Target: DUF2147 domain-containing protein from Pseudomonadota.

Target sequence: MKKAAVAFVLATASVLAMAQNTPVGLWRTIDDDGKTEKSTVRITSVGGVLTGKVEHITDPAKANEVCSKCDDDRKDKPIVGMVIISGAKQDAEEPEKWTGGMILDPAKGSSYKLILKPTDGGKKLDVRGYIGSPMFGRTQTWIRAE

Starting minibinder, 66 residues: DFFFDAIVKKLKSYVQSDNVEELKEGIKGFKVMYAVAKEKGDKDDEEMKILEDLYKQIKRQLKKVQ

All structures and binding outcomes here are computed predictions, and none has been measured in an experiment.

Evaluated Phe3Tyr, in the binder's first helix. This candidate is predicted to bind more weakly than the starting design, which remains the running best. Phe3 lies against target Tyr112, Gly129, Tyr130, Ile131, Gly137 and Arg138. Tyrosine adds a hydrogen bond to the Gly129 backbone but gives up Tyr130, and binder Phe2 loses touch with target Asp32. The new bond may not repay the lost packing.

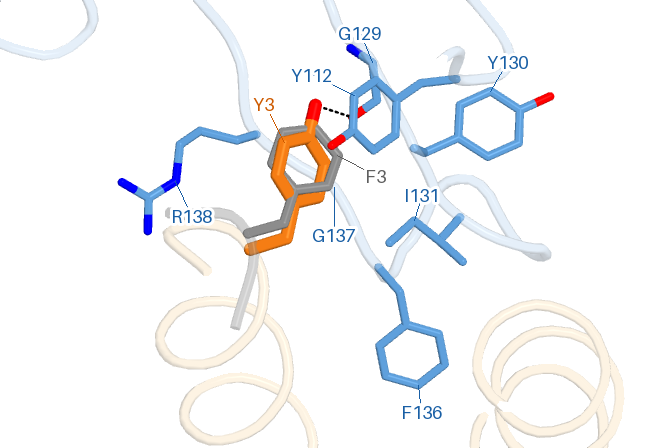
Phe3Tyr, with the old side chain in gray, the new one in orange and target residues, including Tyr112, Gly129 and Tyr130, in blue. These views use one predicted model apiece and draw its polar contacts as dashes; the discussion ignores those that don't recur across predictions.

The Phe3Trp variant is predicted to associate with the target less readily than the running best. Of the target residues around phenylalanine, tryptophan retains only Tyr112 and Ile131. Its larger ring system probably cannot settle into the same space.

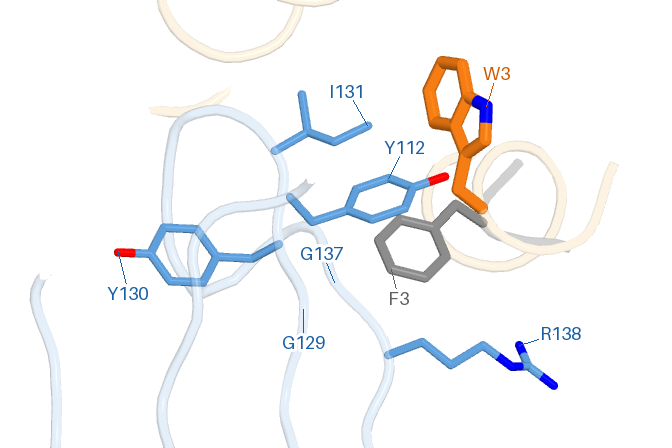
Phe3Trp among target Tyr112, Gly129, Tyr130, Ile131, Gly137 and Arg138.

With Ile7Val, one turn along the first helix, interaction with the target is expected to be disfavoured. Ile7 rests against target Phe136, while the valine candidate has no reliably modelled pose. Removing a methyl group may leave the hydrophobic packing incomplete.

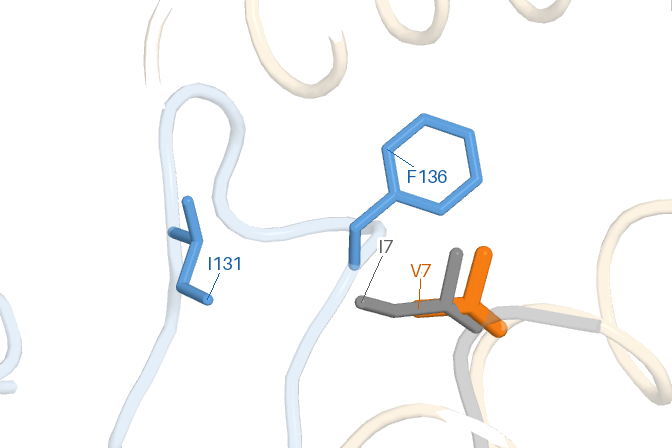
Ile7Val beside target Ile131 and Phe136.

Evaluated Ala6Trp, also in the first helix. Predicted binding is weaker than for the running best. Alanine only grazes target Gly137 and Arg138, and with tryptophan the binder's placement becomes uncertain. There may be too little room here for an indole ring.

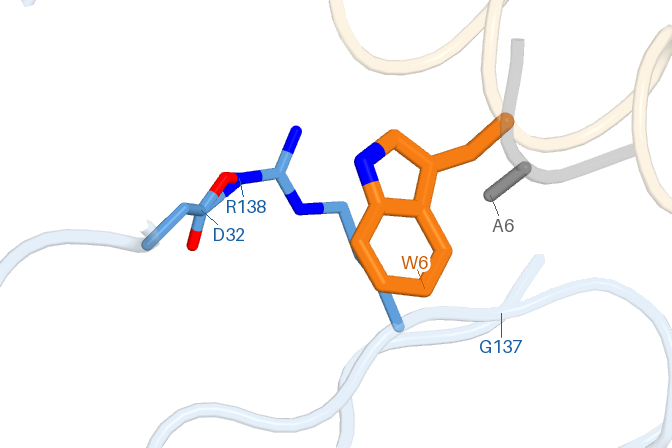
Ala6Trp near target Asp32, Gly137 and Arg138.

The Asp42Phe variant, altered in the loop after the binder's second helix, is predicted to associate more readily and becomes the running best. Aspartate makes only glancing contact with target Ser110 and Tyr112. Phenylalanine finds no consistent partner, and binder Lys40 loses its hydrogen bond to the backbone of target Ser111, so the contacts do not explain the gain.

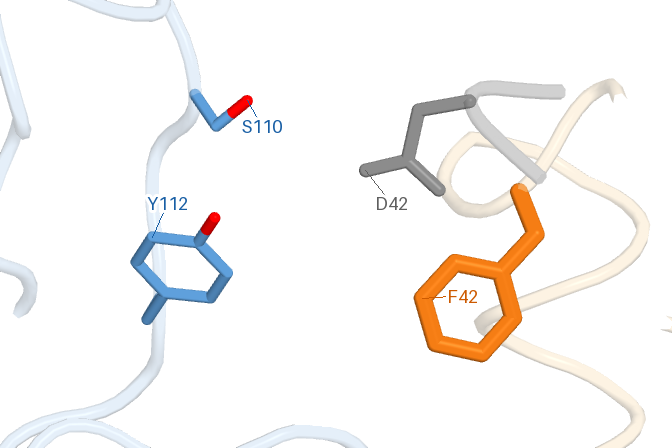
Asp42Phe near target Ser110 and Tyr112.

With Tyr14Arg in the first helix, the modelled interaction is strongly disfavoured relative to the new running best. Tyr14 sits against target Met135 and Phe136, whereas the arginine candidate cannot be placed with confidence. A flexible, charged side chain is probably a poor substitute for an aromatic ring on this nonpolar surface.

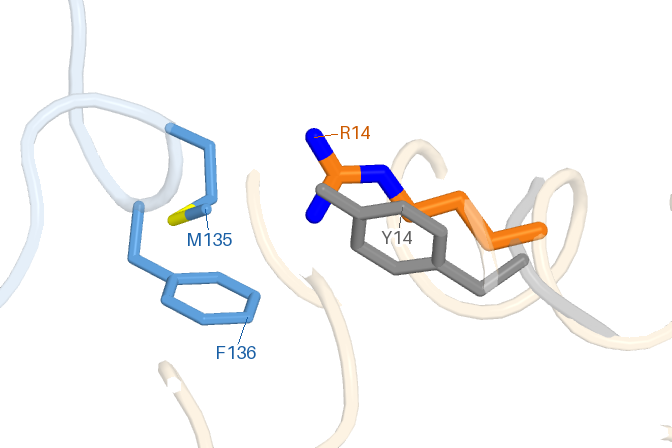
Tyr14Arg, superimposed on the earlier design's pose, with target Met135 and Phe136.

Evaluated Gly29Ser, in the second helix. This candidate is predicted to bind far more weakly than the running best. The glycine backbone forms a hydrogen bond with target Ser133. Serine loses that bond and instead touches target Met135 and Phe136, which suggests that even a small side chain obstructs the close approach of this helix to the target loop.

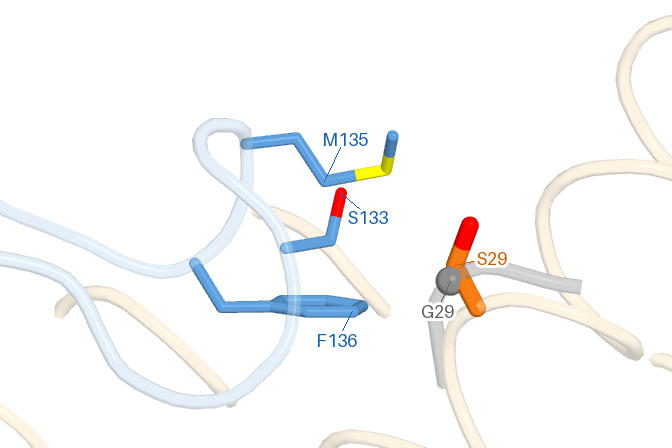
Gly29Ser beside target Ser133, Met135 and Phe136.

The Phe2Trp variant, altered at the start of the first helix, is expected to associate less readily than the running best. Both rings contact target Asp32 and Arg138, but tryptophan loses the hydrogen bond from the binder's backbone to Arg138. The extra bulk may nudge that backbone out of position.

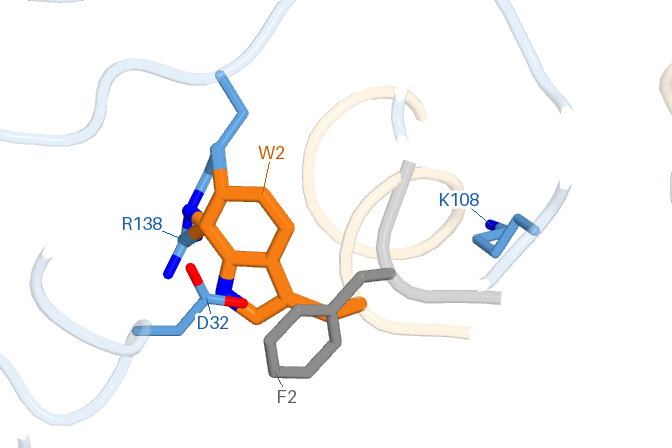
Phe2Trp with target Asp32, Lys108 and Arg138.

With Lys10His in the first helix, interaction is predicted to be strongly disfavoured. Lys10 lies along target Met135 and Phe136, and no dependable pose emerges for histidine. Lysine combines a flexible hydrocarbon stem with a charged tip, an arrangement that a short, polar ring may be unable to mimic.

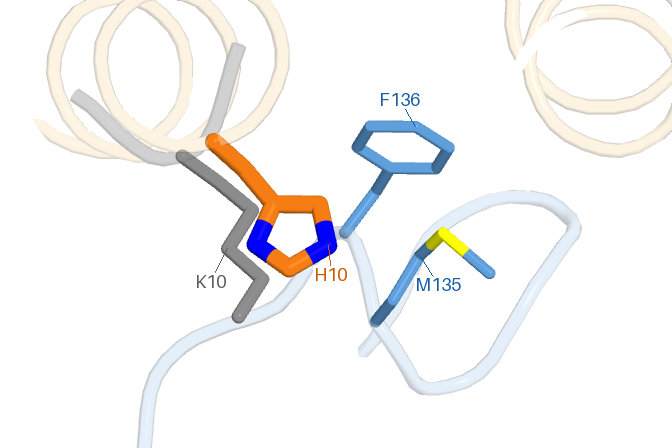
Lys10His beside target Met135 and Phe136.

Evaluated Phe2Met. This candidate is predicted to bind about as strongly as the running best and is not carried forward. Methionine preserves the packing with target Asp32 and Arg138, along with the backbone hydrogen bond to Arg138. An aromatic ring appears unnecessary here.

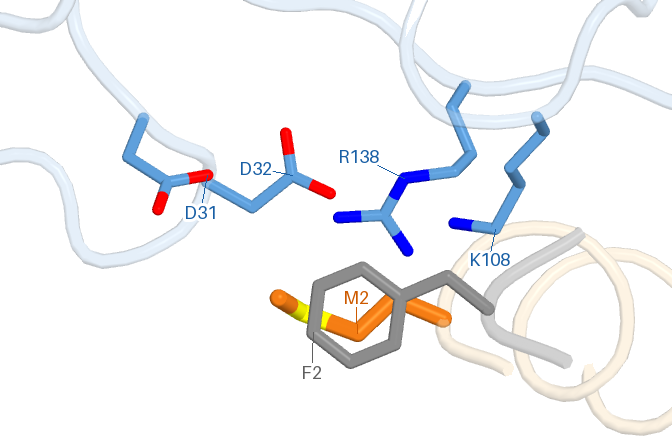
Phe2Met with target Asp31, Asp32, Lys108 and Arg138.

The Phe2Tyr variant is modelled as associating less readily than the running best. Phenylalanine's packing and backbone hydrogen bond give way to marginal contact with target Asp32, Lys108 and Arg138. As with tryptophan, a side chain larger than phenylalanine seems to fit poorly.

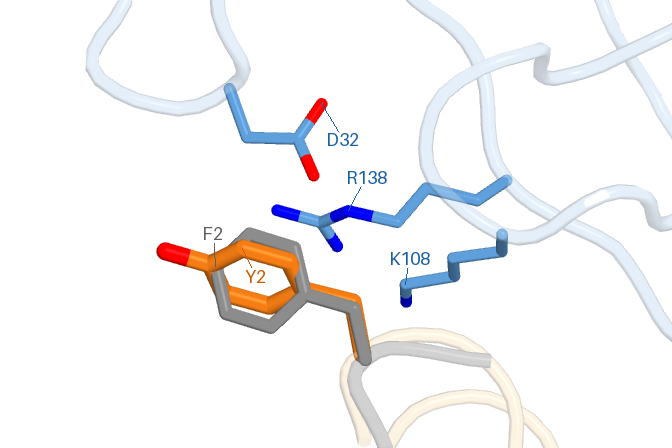
Phe2Tyr near target Asp32, Lys108 and Arg138.

With Phe2Pro, interaction is predicted to be favoured, and the substitution joins Asp42Phe in the running best. Proline still touches target Arg138 but gives up both the hydrogen bond to it and the contact with target Asp32, so the contacts alone do not account for the result. Proline often suits the first turn of a helix, and its rigidity may help hold the neighbouring binder Phe3 in place.

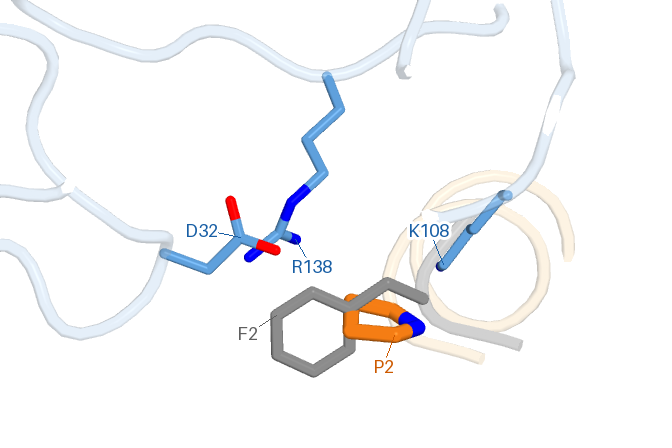
Phe2Pro with target Asp32, Lys108 and Arg138.

Evaluated Phe3Tyr again, now alongside Pro2 and Phe42. Predicted binding is about as strong as for the running best, which keeps Phe3. Tyrosine retains target Tyr112, Gly129, Gly137 and Arg138, loses Tyr130 and Ile131, and this time makes no hydrogen bond to Gly129. The cost of the hydroxyl seems to depend on the rest of the binder, though it brings no advantage in either setting.

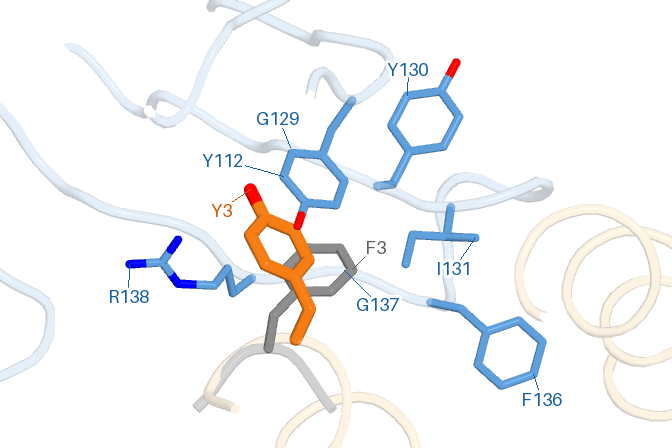
Phe3Tyr among target residues including Tyr112, Gly129, Ile131 and Arg138.

The Lys10Leu variant is predicted to associate far less readily than the running best. Leucine still meets target Met135 and Phe136, but contacts disappear elsewhere: the salt bridge from binder Asp1 to target Lys108, the packing of binder Tyr14 with target Phe136, and a contact that binder Phe42 has by now made with target Ile131. A branched side chain may shift how the whole binder sits. Together with the histidine result, this suggests that lysine's reach, flexibility or charge matters.

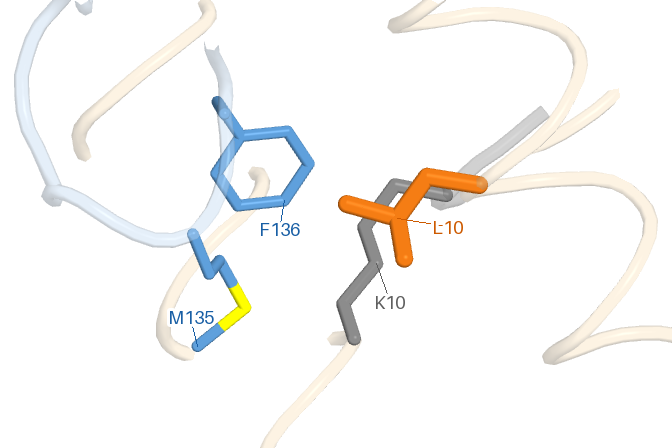
Lys10Leu beside target Met135 and Phe136.

With Pro2Gln, the computed interaction is essentially unaffected, and Pro2 stays. Glutamine replaces proline's packing against target Arg138 with a hydrogen bond and also reaches target Asp32. These contacts may roughly offset the loss of backbone rigidity.

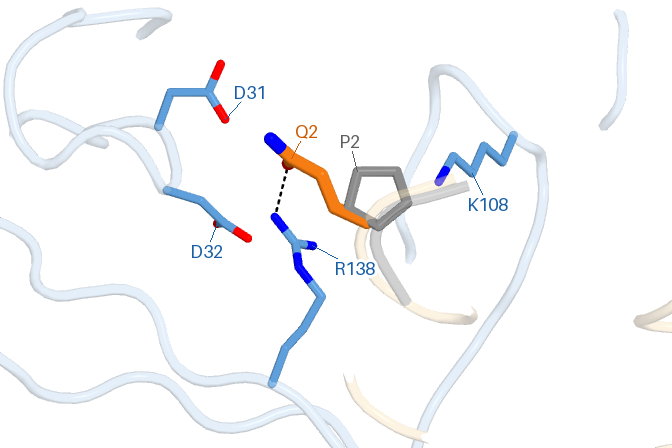
Pro2Gln with target Asp31, Asp32, Lys108 and Arg138.

Evaluated Ile7Phe. This candidate is expected to bind much more weakly than the running best. The ring keeps the contact with target Phe136 and adds Ile131, but binder Phe3 comes away from target Tyr130, possibly through crowding. Since the smaller valine also fares worse, position 7 appears to need a close match in size and shape.

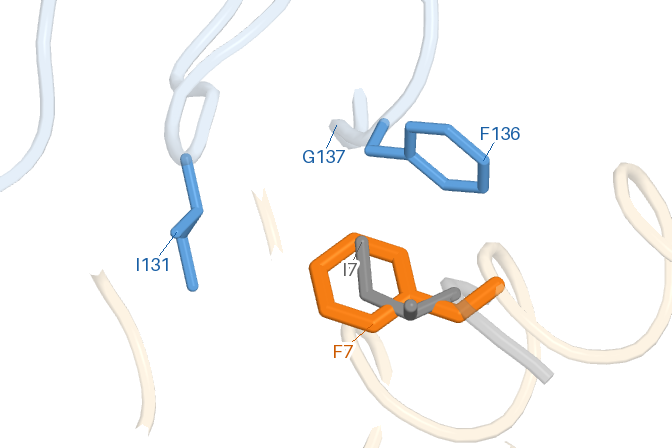
Ile7Phe beside target Ile131, Phe136 and Gly137.

The Leu11Phe variant, altered in the first helix, is predicted to associate far less readily than the running best. Both side chains touch target Phe136, so the contacts leave the large drop unexplained. The rigid ring may be too bulky for the space leucine fills.

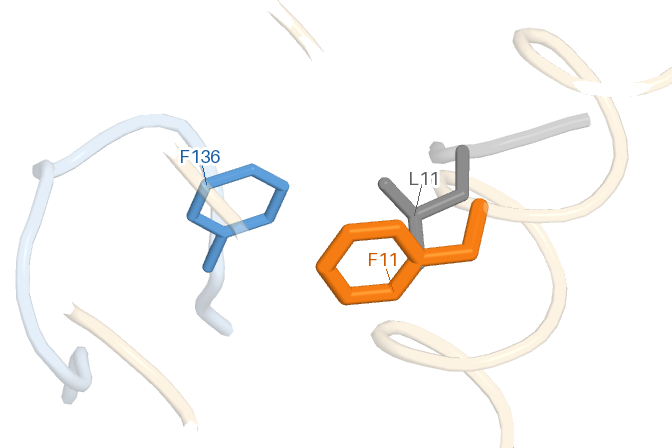
Leu11Phe next to target Phe136.

With Lys43Phe, in the loop after the second helix, interaction is predicted to be favoured, and this candidate becomes the running best. Lysine has no lasting contact with the target, whereas phenylalanine settles against target Ile131. The adjacent binder Phe42 also gains contacts with target Ser110 and Tyr112. The new ring plausibly anchors the loop so that both aromatic side chains can engage.

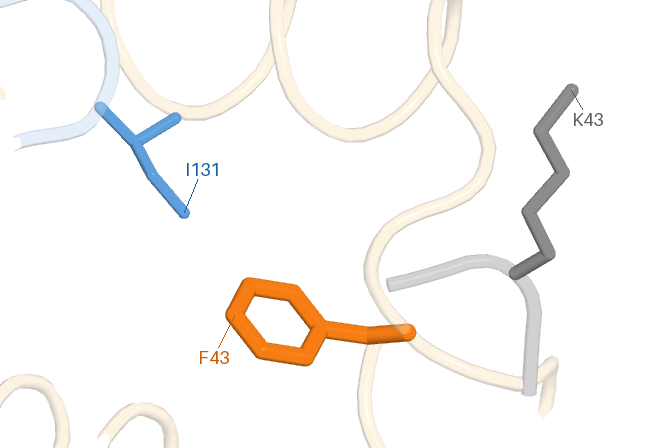
Lys43Phe beside target Ile131, with the earlier binder superimposed on the variant's pose.

The best design overall carries Phe2Pro, Asp42Phe and Lys43Phe. It is predicted to bind far better than the starting design, and its interface is modelled with confidence.

Final sequence: DPFFDAIVKKLKSYVQSDNVEELKEGIKGFKVMYAVAKEKGFFDDEEMKILEDLYKQIKRQLKKVQ

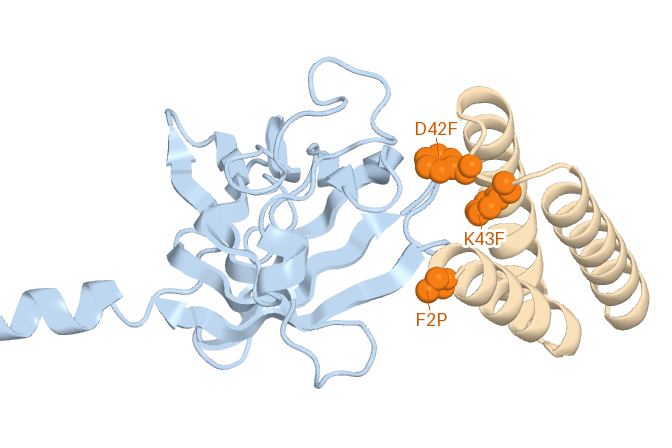
The whole final complex, with the target in pale blue, the binder in pale orange and the side chains of Phe2Pro, Asp42Phe and Lys43Phe as orange spheres.

The predictions favour a binder that fits closely, with largely nonpolar surfaces, around the target loop from Ile131 to Phe136. Binder Ile7, Lys10, Leu11, Tyr14, Phe30 and Met33 gather around target Phe136, while binder Val32, Met33 and Val36 cover target Ile131 and Gly132. Among the side chains compared, the preferences are isoleucine at 7, the long and flexible lysine at 10, leucine at 11, the aromatic tyrosine at 14 and glycine at 29. Positions 30, 32, 33 and 36 are not varied, so their roles rest on modelled contacts alone.

At the binder's N-terminus, the predictions favour phenylalanine at 3, set against the target strands that carry Tyr112, Tyr130 and Arg138, with tyrosine at best its equal. Position 2 does best with proline or glutamine beside target Arg138, and binder Asp1 pairs with target Lys108. In the binder's loop, phenylalanines at 42 and 43 are preferred to the original charged residues and together cover target Ser110, Tyr112 and Ile131.

The predictions argue against extra bulk in the form of tryptophan at 2, 3 or 6, tyrosine at 2, phenylalanine at 7 or 11, and even serine at 29. They also disfavour shortening Ile7 to valine, replacing Lys10 with histidine or leucine, and putting arginine at 14. New aromatic rings are better placed in the binder's loop than in its already closely fitted first helix.